Designing a minibinder against a UPF0235 protein

The target is the UPF0235 protein C15orf40-like protein from Artiodactyla, possibly just one domain of it.

Target sequence: MLQFGDRCPVAVDPKGCVTIAIHATPGSKQNAVTDLTIEAVSVAIVAPRLEEEAELHLYLSKILELRKSGVVLDKGGRSCEKVVKLLASTTPEEILEKLKNKS

The site spans a helix, neighboring strands and several loops, including one at the N-terminus. A helical minibinder of 91 residues lies across it.

Starting binder sequence: GEEEEEEKLAKYYRNQVLSYFLFLIIIILKKYGDDEELKKLLNGERKKYKKKLKKIPILNEADVRKEKKKLKKILKKVIKKYEKRKKKKNQ

The target's helix offers nonpolar P92 and L96 beside charged E93, E97 and K100. Its strands contribute V12 and L36, and its N-terminal loop presents L2, F4 and D6. All structures and outcomes here come from computational prediction and assessment of the interface, not from measurement. Each round makes substitutions in the template, meaning the best binder so far, and is judged against it.

Round 1. I26->R with R46->Q is predicted to impair binding severely. In the template, binder I26 rests against target L36 and K100, while binder R46 forms salt bridges with target E93 and E97. The variant cannot be placed reliably, so its contacts are unknown. Arginine may be repelled by target K100, but the two effects cannot be separated. The template stands.

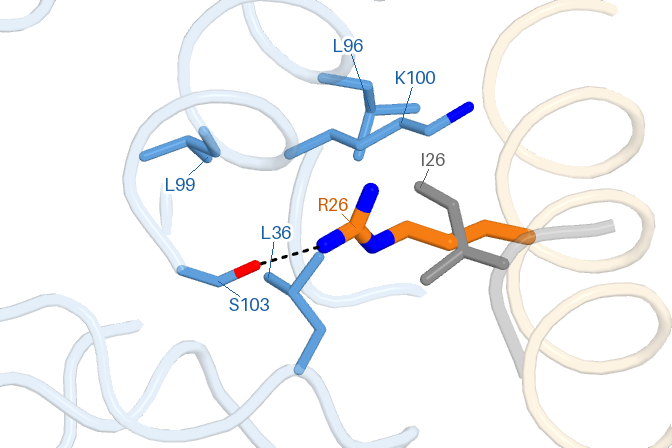
I26->R, with the old side chain gray, the new one orange and target residues, including L36, L96 and K100, blue. These views use one predicted model apiece and draw its polar contacts as dashes; only those that persist from model to model count as bonds in the text.

Round 2. S19->A ranks higher and becomes the template. Both side chains sit against target P92, and binder I26 gains contact with target L96. Alanine is similarly small, favors helices and lacks serine's hydroxyl, so it probably suits the nonpolar proline ring better.

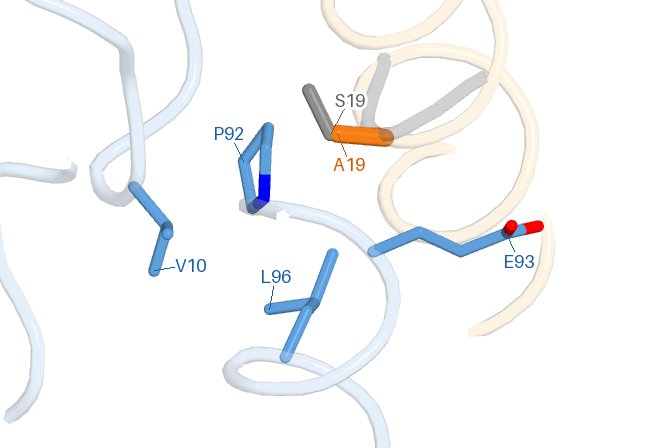
S19->A beside target V10, P92, E93 and L96.

Round 3. With K72->S and L75->F, predicted affinity falls sharply, and neither is kept. Binder K72 lies along target F4 and pairs with target D6; serine loses the salt bridge and only grazes the ring. Binder F75 still meets target F4, but binder K76 no longer does. Lost charge pairing, added bulk or both may be responsible.

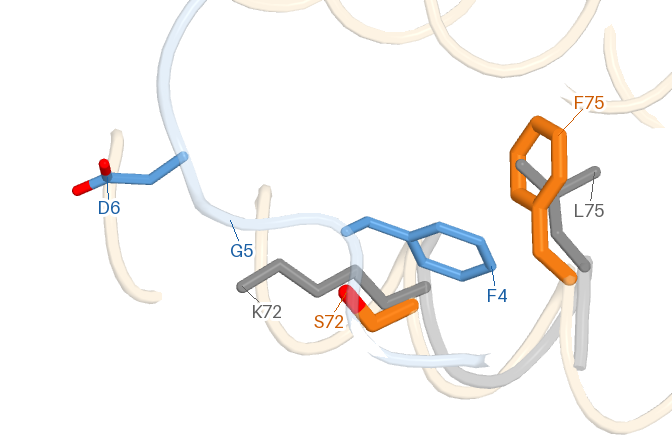
K72->S and L75->F near target F4, G5 and D6.

Round 4. K72->R with L75->I scores about level with the template, which stays. Arginine preserves both the salt bridge to target D6 and the contact with target F4, and isoleucine also touches that ring. This patch seems to accept replacements of similar chemistry.

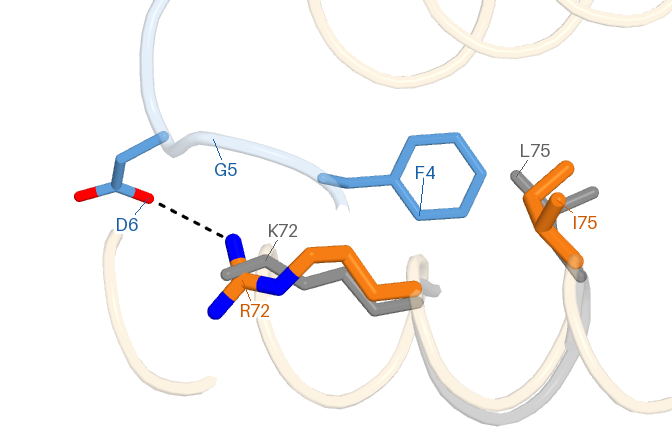
K72->R and L75->I near target F4, G5 and D6.

Round 5. The variant with A19->K and I27->L is expected to be a much weaker binder and is dropped. Binder A19 contacts target P92, whereas binder I27 only brushes target F4 and L36. No dependable arrangement emerges for the new complex. A long, charged lysine plausibly cannot fit where alanine sits, though the leucine may contribute.

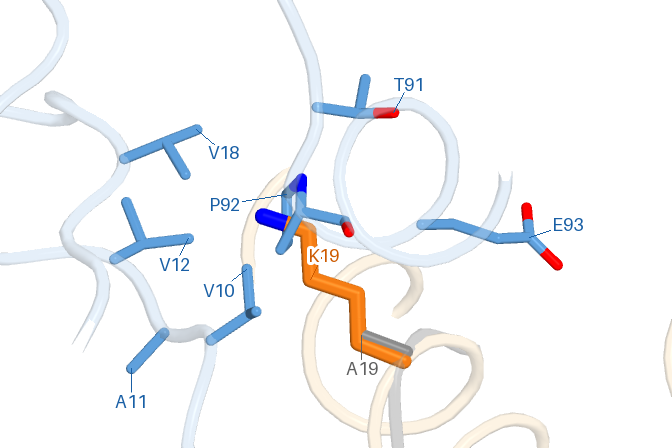
A19->K, overlaid on the earlier design's pose, with target residues including V12, T91 and P92.

Round 6. Y12->R with Q16->N is predicted to improve binding, and both enter the template. The old residues each contact target V12, as do the new ones. Binder R12 also reaches target G16 and hydrogen-bonds to the backbone of target P14, while binder N16 adds target A11 and a hydrogen bond to the backbone of target V12. Satisfying these backbone groups may explain the pair's gain.

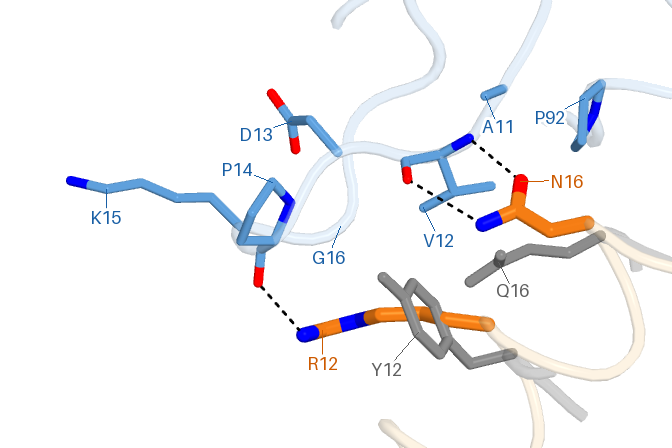
Y12->R and Q16->N along target residues A11 to G16.

Round 7. L22->S with R46->F ranks far lower and is discarded. Binder L22 covers target L96 and E97, while serine scarcely reaches that helix. Binder F46 leans on target E93 but cannot form arginine's salt bridges. Losing nonpolar cover and charge pairing together is a likely cause.

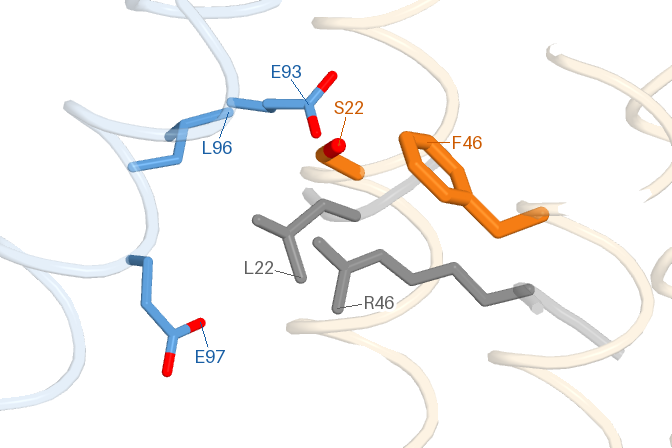
L22->S and R46->F facing target E93, L96 and E97.

Round 8. After L18->N and I26->E, predicted affinity falls, so the template is retained. Binder position 18 only skims target E93 in either form. Binder E26 gains a salt bridge to target K100 but gives up isoleucine's contact with target L36. A new ion pair may not repay lost nonpolar packing and the cost of stripping water from a charge.

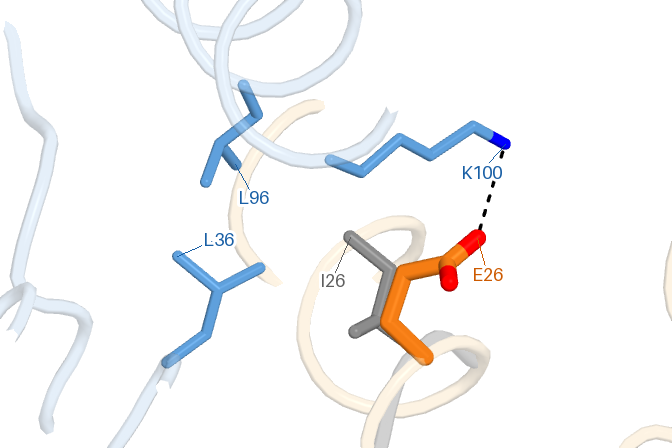
I26->E beside target L36, L96 and K100.

Round 9. L18->N with R46->Y scores below the template and is set aside. Both new side chains hydrogen-bond to target E93, but arginine's salt bridges to target E93 and E97 disappear, and binder N15 leaves target T91. Additional hydrogen bonds need not help when other contacts are traded away.

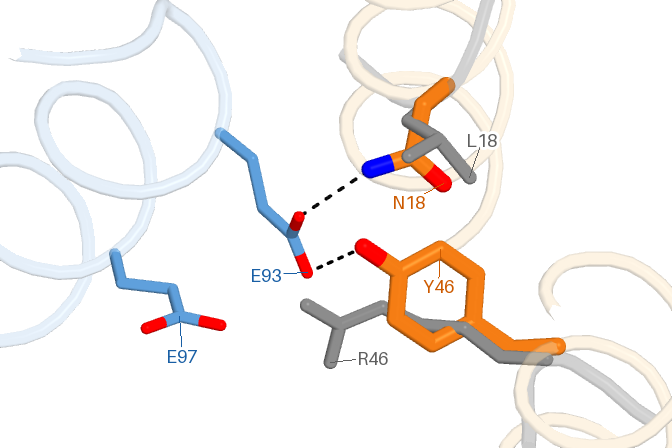
L18->N and R46->Y facing target E93 and E97.

Round 10. L22->M is predicted to impair binding, so leucine stays. Methionine retains contact with target L96 and E97 and adds target E93. However, binder R46 loses its salt bridge to target E97, and binder L75 parts from target F4. Branched leucine may fit this spot better than a longer, more flexible chain.

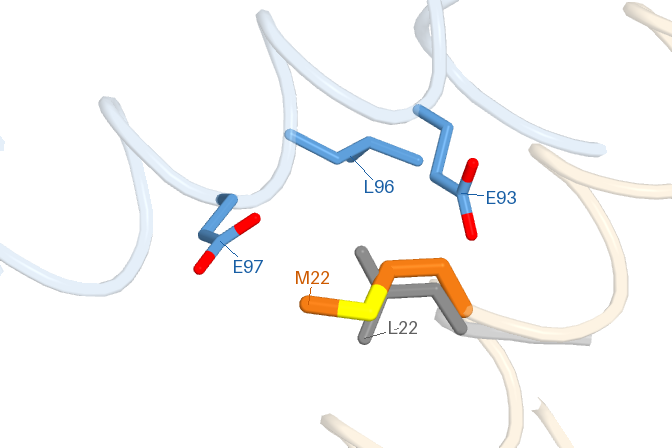
L22->M against target E93, L96 and E97.

Round 11. K72->R with I79->V leaves predicted affinity about unchanged and is not adopted. Arginine again reproduces lysine's contacts with target F4 and D6. Binder V79 meets target L2 more fully than isoleucine does, while binder I28 loses target L2 and binder L75 loses target F4. These shifts may offset one another.

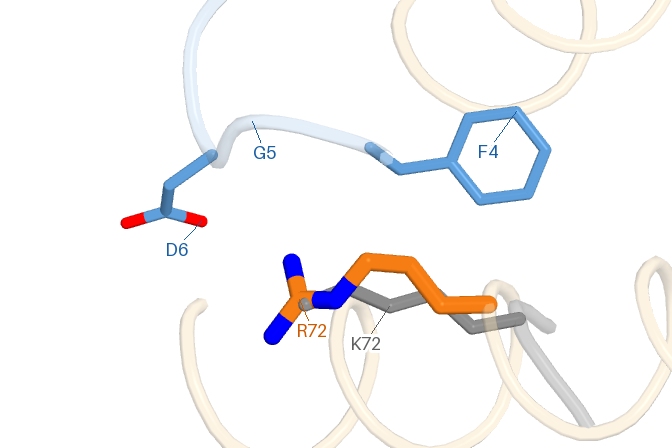
K72->R near target F4, G5 and D6.

Round 12. N15->Q with R46->L ranks alongside the template without replacing it. Binder Q15 keeps target P92 but loses target T91, and binder L46 makes no consistent contact. Elsewhere, binder L18 settles against target E93 and binder K68 against target D6. The salt bridges of binder R46 thus appear dispensable in this combination, which cautions against blaming earlier declines on their loss alone.

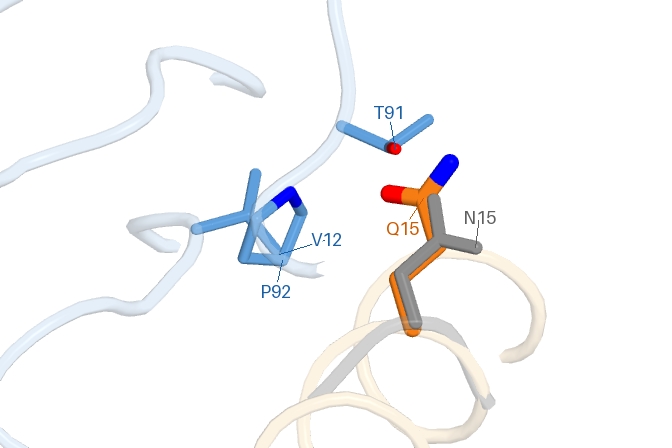
N15->Q beside target V12, T91 and P92.

Round 13. F23->M with R46->Y is expected to give a weaker binder, and the template holds. Binder F23 spans target C8, P9, L36, T37, I38 and L96; methionine misses I38 and L96. Binder Y46 again exchanges salt bridges for a hydrogen bond to target E93. The phenylalanine ring probably fills its site better, although that substitution is not tested alone.

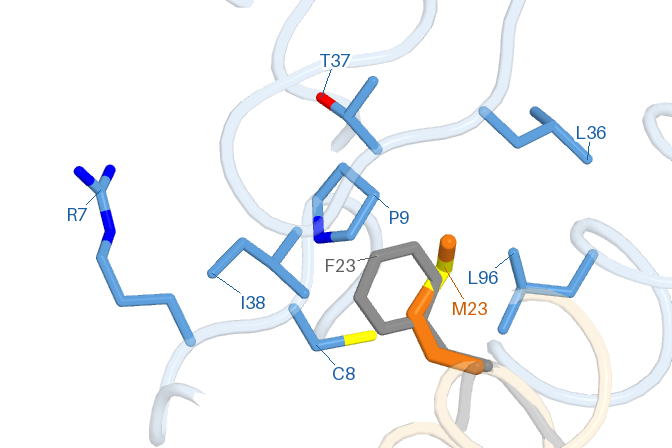
F23->M among target C8, P9, L36, T37, I38 and L96.

Round 14. With K8->R and N15->L, predicted affinity rises, and both are carried forward. Binder position 8 has no lasting target contact before or after. Binder L15 keeps asparagine's contacts with target T91 and P92 and adds target V12. Binder L18 also engages target E93, while binder R12 loses its hydrogen bond to target P14. Leucine bridging nonpolar groups on strand and helix is a plausible explanation, but the gain belongs to the pair.

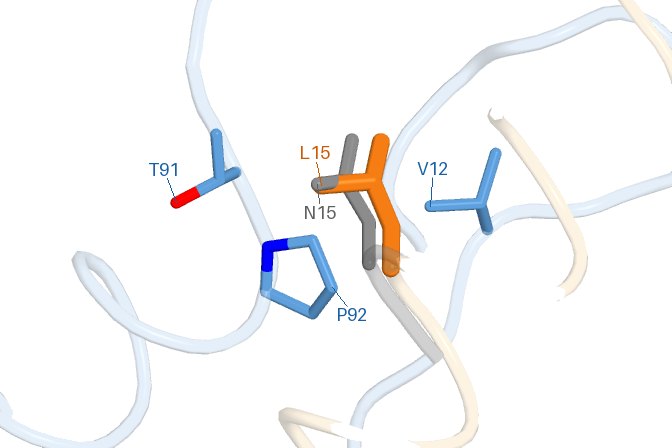
N15->L beside target V12, T91 and P92.

Round 15. K66->R scores about the same as the template, which remains. Neither side chain holds a contact with the target, and the charge is conserved, so little change is unsurprising.

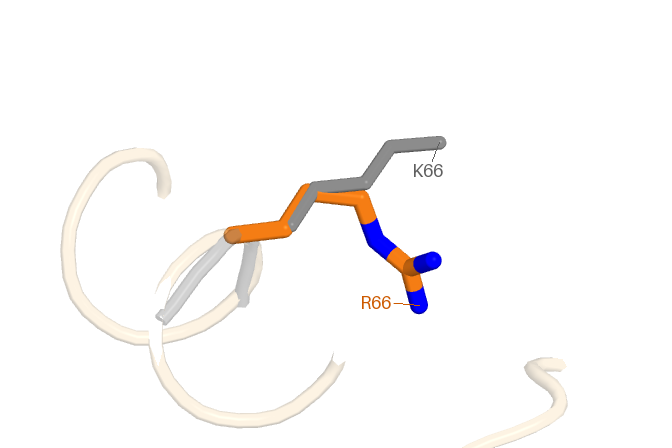
K66->R, with no target residue near enough to draw.

Round 16. L59->E with I79->V is predicted to make little difference to binding, and neither is kept. Binder position 59 lies in a loop and has no regular target partner. Binder V79 again makes fuller contact with target L2, without evident benefit.

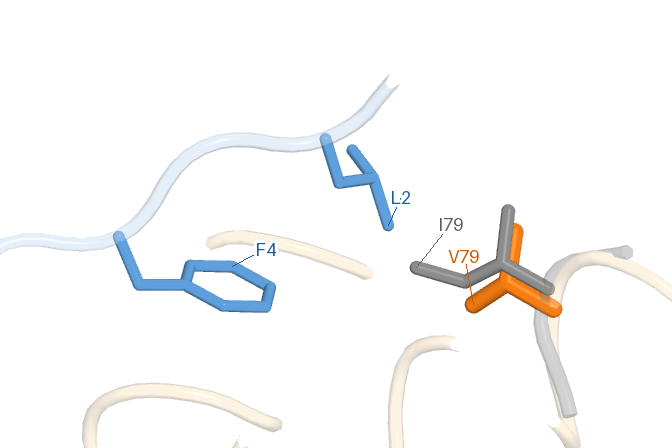
I79->V near target L2 and F4.

Round 17. I28->L with K31->R ranks about even, leaving the template in place. Binder L28 keeps target F4 and adds target L2, which binder R31 touches just as lysine does. Binder I79 also gains target L2. Extra contact at this end of the target seems to count for little.

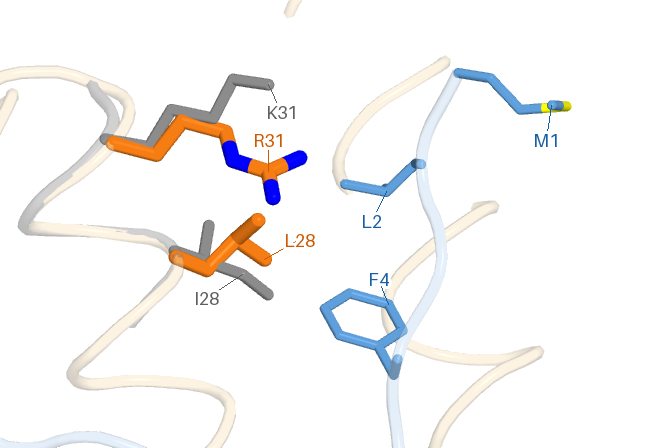
I28->L and K31->R near target M1, L2 and F4.

The best design overall is the template from round 14. It carries K8->R, Y12->R, N15->L, Q16->N and S19->A, ranks far above the start, and has a confidently predicted interface.

Final binder sequence: GEEEEEERLAKRYRLNVLAYFLFLIIIILKKYGDDEELKKLLNGERKKYKKKLKKIPILNEADVRKEKKKLKKILKKVIKKYEKRKKKKNQ

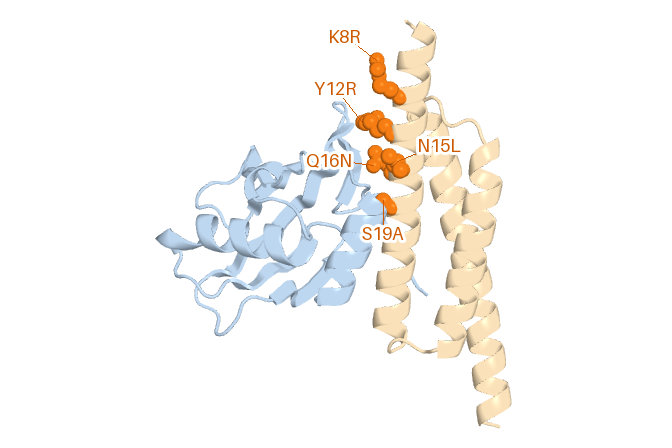
The whole final complex, with the target pale blue, the binder pale orange and side chains that differ from the start as orange spheres.

The predictions favor a nonpolar face on the binder's first helix: small A19 against target P92, branched L22 over target L96, aromatic F23 among target P9, I38 and L96, and aliphatic I26 beside target K100. Of these, only positions 19 and 22 are tested singly. Around target V12, they favor nonpolar binder L15 together with binder R12 and N16, which can hydrogen-bond to the target backbone; in the final model, binder R12 does so at target V12 and D13.

At the edges, the favored designs keep a long, positive side chain at binder position 72 for target D6 and an aliphatic one at 75 for target F4. Binder R46 complements target E93 and E97, although leucine is tolerated there alongside binder Q15. The predictions disfavor methionine at binder position 22, as well as combinations that put a charge at 19 or 26, shrink 22, remove the ring at 23, place an aromatic residue at 46, or pair serine at 72 with phenylalanine at 75.